Q: The target is peptide methionine sulfoxide reductase MsrA from Methanolobus.

Target sequence: MLESGYEIATFAAGSFWRAEAIFRKVQGVIATAVGFMGGSVKFPTYEQVSEGNTGHVEAVQVVFDPQKVRYEKLLELFWVLHNPTVSGEEGPEVQSQYRSVIFYHNERQRDLAVSSKKKQESSGKFKRSIATEIVPATRFYKAREYHQQYYEKMDGGKKLR

Starting minibinder: QDPFDLTEEDFEDLLELAENSPKAQKEIRELLKEYRASKGDPEKRKKVISRFWDLAQYINKQQ

Predicted structure:
């Protein structure tokens, strides 16, 4: 049974392997999964998403204890772990599986995400416009077990802790 | 309980994906029975979840 009081956050911030590895290091994160969200193709394979015609992005779902880590902290991490700017040559592309998205699960998350994006836009940190979409969470299609905790399994899990 | 547990809607959507394969539909319905029977049994539920996503990938590849 899922413990009462835990929350879910969902982020698309480039490669979900890297994003998951980073979020898993945060104290108060209870569990993570990587998968696909935002597109119209049901039950997509990794290969289909990488072809770029499903509408899906690579996403990480983060289950967290709000008494140990706040959603705002996860948002702060979201902004630093990838490049959220409009695609020229280096930013996320509009149709790319790696595009920047915050998928909110409730109105509080939406409001915090919007405020966080405005703060980033006013910060002067980014050379280009922030392209991150802030949209409702939709169906999460979990990726195969091969993709879960990929970097931990690859490093034996020891060196990243 | 697994925080990434399935719902019955997940099974309904997978049945829809498999609409042209009676064999796949039969497998999904059997797995749904196991899903319902696994309530309160974390180890059994974990196996059901893993098999669900494996089955979903397989069905998608057959298209």
């Amino acid at each position: 049974m899922l413990e009462s009081g835990y929350e879910i956050a969902t982020f698309a911030a480039g490669s979900f392997w890297r994003a998951e590895a980073i979020f898993r290091k945060v104290q108060g994160v209870i569990a993570t999964a990587v998968g696909f969200m935002g597109g119209s193709v049901k039950f997509p394979t990794y290969e289909q998403v990488s072809e770029g015609n499903t509408g899906h992005v690579e996403a990480v779902q983060v289950v967290f204890d709000p008494q140990k880590v706040r959603y705002e902290k996860l948002l702060e991490l979201f902004w630093v772990l990838h490049n959220p700017t409009v695609s020229g040559e280096e930013g996320p592309e509009v149709q790319s599986q790696y595009r920047s998205v915050i998928f909110y699960h409730n109105e509080r998350q939406r409001d915090l995400a919007v405020s966080s994006k405005k703060k980033q836009e006013s910060s002067g940190k980014f050379k280009r416009s922030i392209a991150t979409e802030i949209v409702p969470a939709t169906r999460f299609y979990k990726a195969r077990e091969y993709h879960q905790q990929y970097y931990e399994k690859m490093d034996g899990g020891k060196k990243l802790r | 309980q697994d925080p990434f547990d399935l719902t019955e809607e997940d099974f309904e959507d997978l049945l829809e994906l498999a609409e042209n394969s009676p064999k796949a539909q039969k497998e999904i319905r059997e797995l749904l029975k196991e899903y319902r029977a696994s309530k309160g049994d974390p180890e059994k539920r974990k196996k059901v979840i893993s098999r669900f996503w494996d089955l979903a990938q397989y069905i998608n590849k057959q298209q």

A: All structures and binding effects here are computed rather than measured.

Q: What do the binder mutations Leu17Ile and Ala56Glu do in the first trial?

A: They give a much poorer predicted binder. Leu17 in helix 1 and Ala56 in helix 3 both rest against Phe43, on a target loop, and the variant has no reliable pose. Altered branching or a charge beside that ring could be responsible.

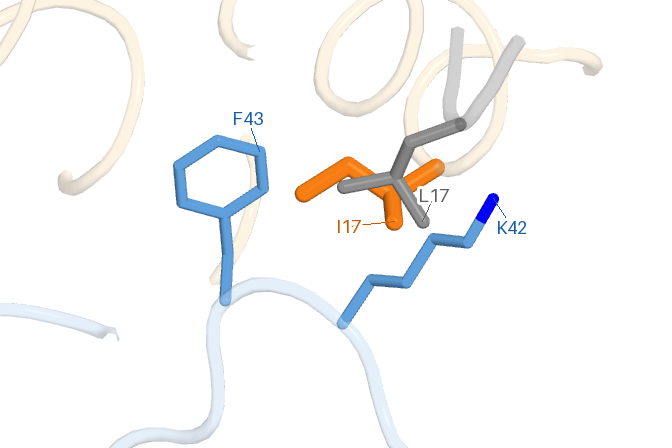
Leu17Ile near target Lys42 and Phe43, with the old side chain gray, the new one orange and target residues blue. The close-ups each come from a single predicted structure, whose polar contacts are dashed; some don't hold up in repeat predictions, and the text doesn't count them.

Q: What about Leu14Phe with Gln57Asn?

A: This is a poorer predicted binder than the starting design, and its placement is uncertain. Leu14, in helix 1, touches target Phe43. Gln57, in helix 3, hydrogen-bonds to the target's Pro44 backbone and lies against Thr45 and Arg144. Phenylalanine may crowd the interface, or asparagine may fall short.

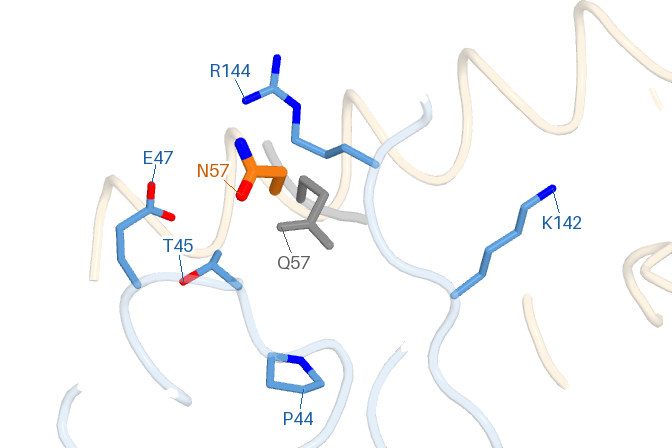
Gln57Asn with target Pro44, Thr45, Glu47, Lys142 and Arg144.

Q: And Asp10Glu, in helix 1?

A: It makes a comparable predicted binder, so the starting design stays. Aspartate's salt bridge to target Arg139 gives way to glancing contact with Arg139 and Phe43, suggesting that this bridge matters little.

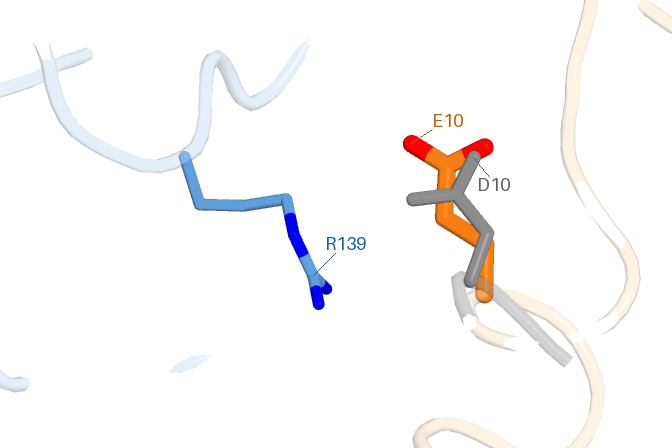
Asp10Glu beside target Arg139.

Q: How does Asp10Ile fare with Gln57Glu?

A: The pair yields a much better predicted binder and becomes the current lead. Ile10 gives up the salt bridge and settles against target Phe43 and Arg139. Glu57 loses the Pro44 hydrogen bond but pairs with target Arg144, despite the like charge of nearby Glu47. Nonpolar packing and the new charge pair may both help.

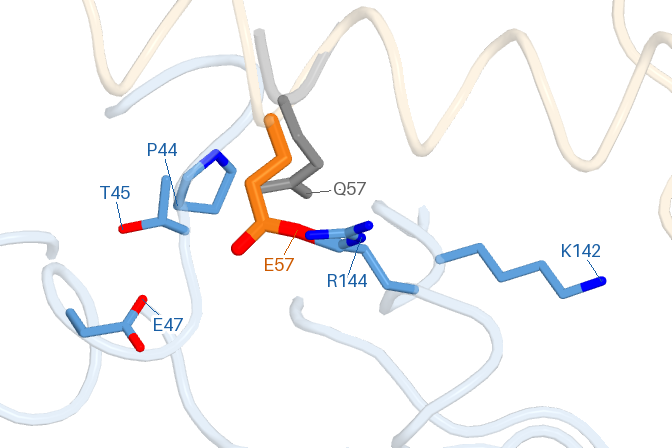
Gln57Glu with target Pro44, Thr45, Glu47, Lys142 and Arg144.

Q: What follows from Ile10Thr and Asp13Glu, both in helix 1?

A: A much poorer predicted binder than the current lead. Thr10 still touches target Phe43 and hydrogen-bonds to Arg139, while Glu13 keeps aspartate's contacts with both. Losing nonpolar surface at position 10 may hurt, though neither mutation is isolated.

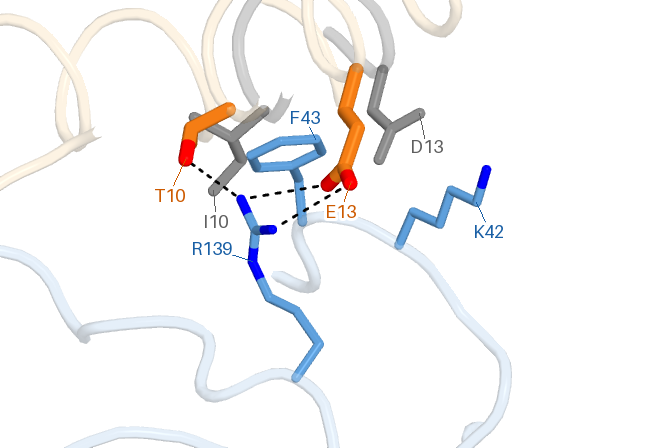
Ile10Thr and Asp13Glu with target Lys42, Phe43 and Arg139.

Q: Where do Glu57Lys and Asn60Tyr lead?

A: To a much poorer predicted binder, with no dependable pose. Lysine replaces the acidic partner of target Arg144 with a like charge. Asn60, in helix 3, hydrogen-bonds to the target's Gln48 and Phe43 backbone, an arrangement that bulky tyrosine may disrupt.

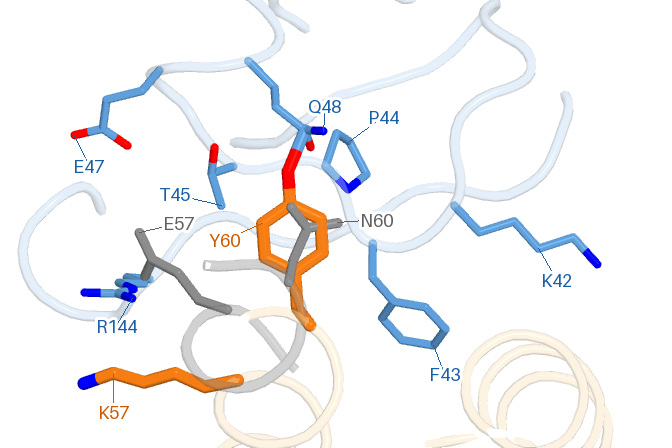
Glu57Lys and Asn60Tyr around target Lys42, Phe43, Thr45, Gln48 and Arg144.

Q: What about Phe52Tyr and Ala56Glu, in helix 3?

A: The variant is a much poorer predicted binder and cannot be placed reliably. Both original residues contact target Phe43, so the added hydroxyl or charge may be unwelcome in these nonpolar surroundings.

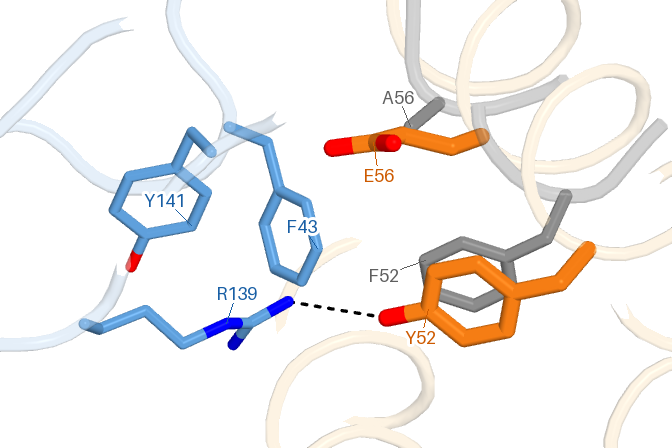
Phe52Tyr and Ala56Glu near target Phe43, Arg139 and Tyr141.

Q: Suppose Leu14Phe is combined with Glu57Lys?

A: That makes a much poorer predicted binder, again without a trustworthy pose. Crowding at target Phe43, which Leu14 touches, and repulsion from Arg144, which Glu57 pairs with, are both plausible.

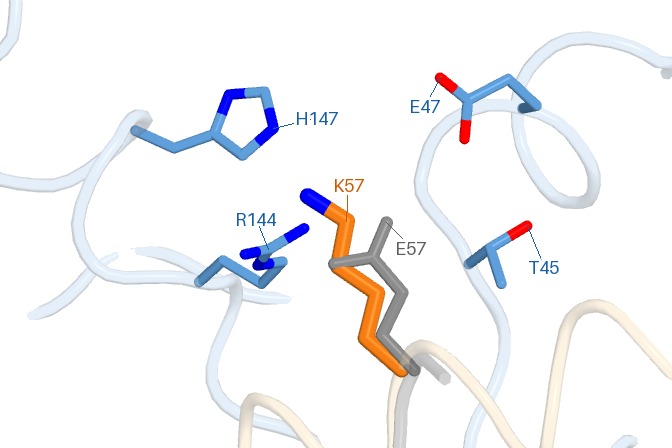
Glu57Lys laid onto the earlier design's pose, near target Thr45, Glu47, Arg144 and His147.

Q: And Leu14Asp alone?

A: It produces a much poorer predicted binder with no clear docking position. Leucine offers target Phe43 a hydrophobic surface, whereas aspartate is short, charged and probably costly to bury.

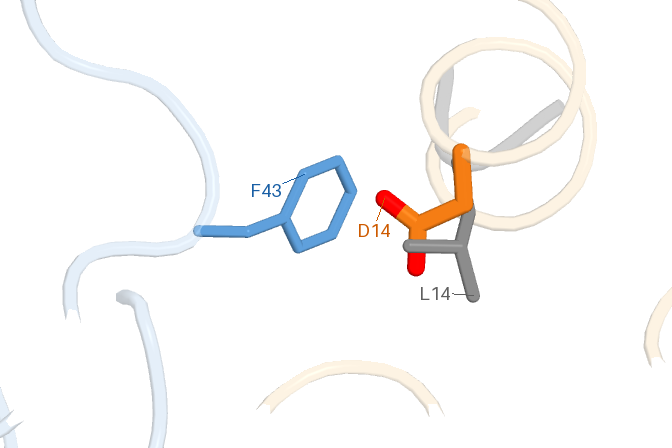
Leu14Asp laid onto the earlier design's pose beside target Phe43.

Q: How does the trial of Ile10Thr with Glu57Ala go?

A: The result is a poorer predicted binder. Thr10 retains target Phe43 but loses Arg139. Ala57 touches Arg144 without a salt bridge and no longer reaches Thr45. The binder's Asp54 also loses its bridge to Arg144, so several losses may contribute.

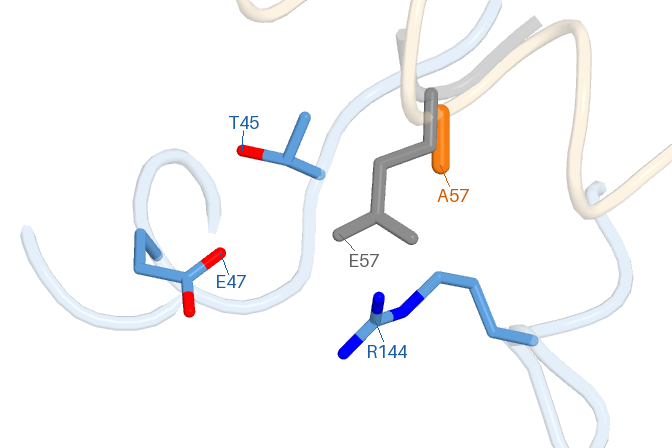
Glu57Ala with target Thr45, Glu47 and Arg144.

Q: What does Ser50Ile do, in helix 3?

A: It gives a better predicted binder, which becomes the current lead. Serine makes no lasting target contact, while isoleucine reaches Glu145 on a target helix, probably meeting the nonpolar part of its side chain. The binder's Glu9 also gains a salt bridge to target Arg139.

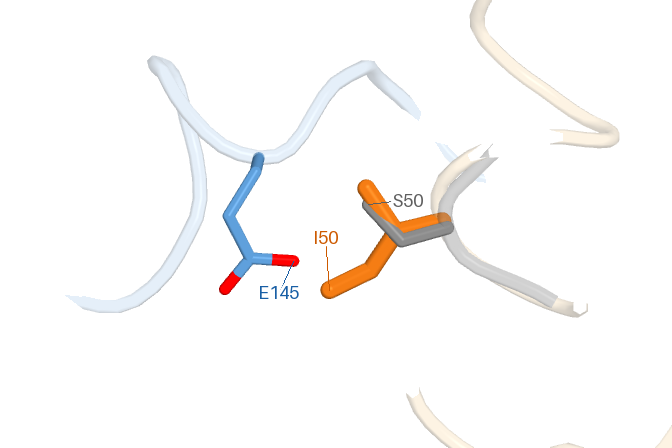
Ser50Ile beside target Glu145.

Q: And Asp13Glu together with Ala56Gly?

A: This better predicted binder takes over as the current lead. The longer Glu13 keeps target Phe43 and the Arg139 bridge, reaches Lys42 and hydrogen-bonds to Tyr141. Gly56 only grazes Phe43. The binder's Asn60 shifts its backbone hydrogen bond from target Phe43 to Lys42, and Glu57 loses its Arg144 bridge but also its closeness to Glu47. Extra reach or extra room may explain the gain. Since Asp13Glu also accompanied Ile10Thr in a setback, it cannot simply take the credit.

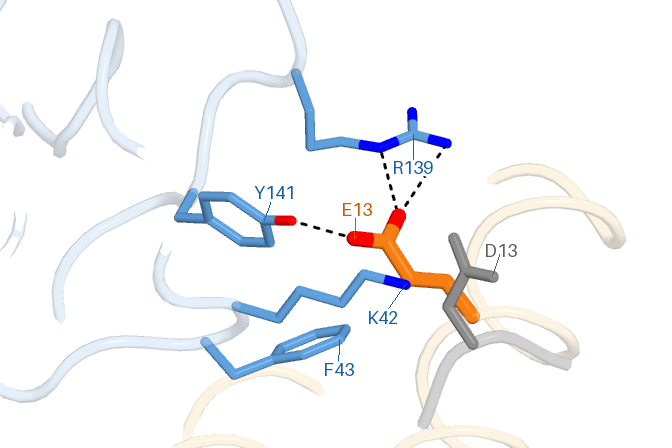
Asp13Glu with target Lys42, Phe43, Arg139 and Tyr141.

Q: What happens with Asn60His?

A: The design becomes a much poorer predicted binder. Histidine keeps the hydrogen bonds to the target's Lys42 backbone and Gln48, but lies against Gln48 instead of Phe43. Binder Glu57 regains its salt bridge while Glu9 loses its own. These modest shifts do not clearly explain so large a drop.

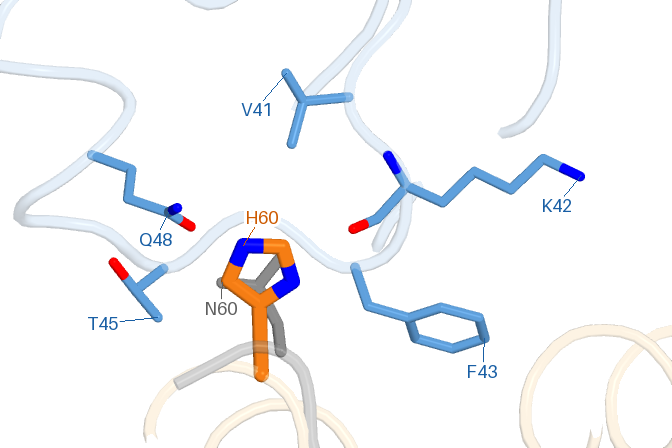
Asn60His with target Val41, Lys42, Phe43, Thr45 and Gln48.

Q: And Asn60Glu?

A: It too is a much poorer predicted binder, with its pose unresolved. Glutamate is longer and, unlike asparagine, cannot donate a side-chain hydrogen bond to the target backbone. Together with histidine, this suggests a site suited to a compact amide.

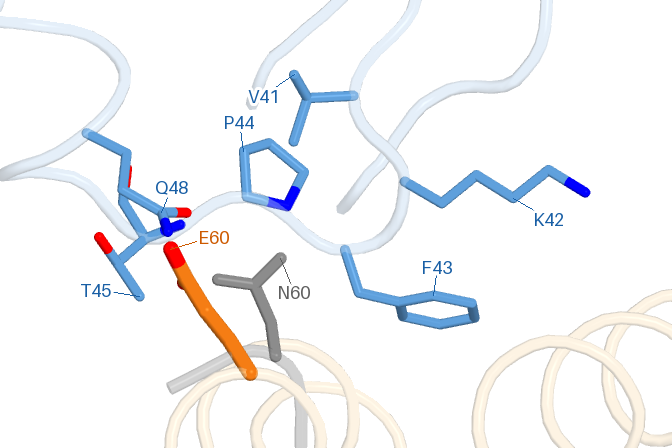
Asn60Glu laid onto the earlier design's pose, near target Lys42, Phe43, Thr45 and Gln48.

Q: What comes of Glu9Asp with Phe52Arg?

A: A much poorer predicted binder that finds no convincing pose. Shortening Glu9 in helix 1 may break its bridge to target Arg139, while arginine puts a charge where Phe52 meets target Phe43. Either could be responsible.

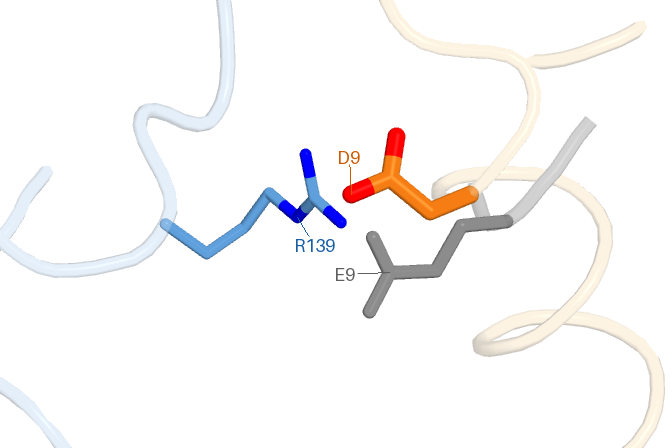
Glu9Asp beside target Arg139.

Q: How about Phe4Tyr with Phe52Tyr?

A: These make a much poorer predicted binder, also lacking a reliable pose. Phe4, in the binder's N-terminal loop, lies on target strand residues Ala31, Thr32, Ala33, Gln61 and Val63, and Phe52 meets target Phe43. Either site may lack room or a partner for a hydroxyl.

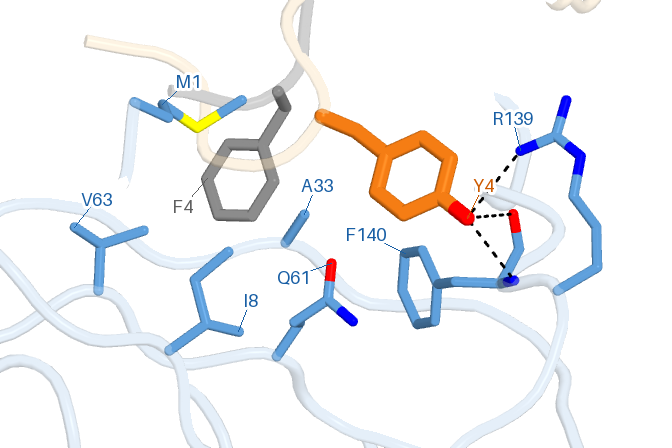
Phe4Tyr near target Ile8, Ala33, Gln61, Val63 and Phe140.

Q: Which design is best overall?

A: The one carrying Asp10Ile, Asp13Glu, Ser50Ile, Ala56Gly and Gln57Glu. It is a much better predicted binder than the start, with a confidently modelled interface.

Final sequence: QDPFDLTEEIFEELLELAENSPKAQKEIRELLKEYRASKGDPEKRKKVIIRFWDLGEYINKQQ

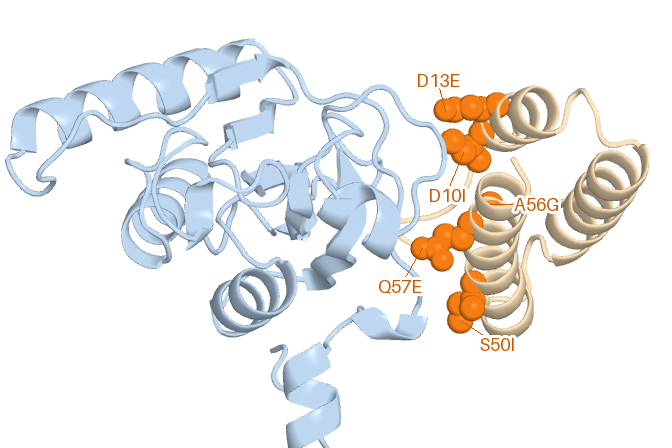
The final complex, with the target pale blue, the binder pale orange and side chains that differ from the start as orange spheres.

Q: What does this target want from a binder?

A: The predictions favor hydrophobic packing around target Phe43, supplied by binder Ile10, Leu14, Leu17, Phe52 and Trp53, with a small residue at 56. Binder Pro3 and Phe4 cover the target strands near Val63, and Ile50 adds contact at Glu145.

Around that core, they favor acidic side chains facing the target's basic ones: Glu9 and Glu13 at Arg139, Glu16 at Lys42, and Asp54 and Glu57 near Arg144. Position 60 appears to need asparagine's compact hydrogen bonding to the target backbone and Gln48.

The clearest things to avoid are aspartate at binder position 14 and histidine or glutamate at 60. Charges at 52 or 56, lysine at 57, threonine at 10, phenylalanine at 14 and tyrosine at 4 or 52 also look unfavorable, though that evidence comes only from paired mutations.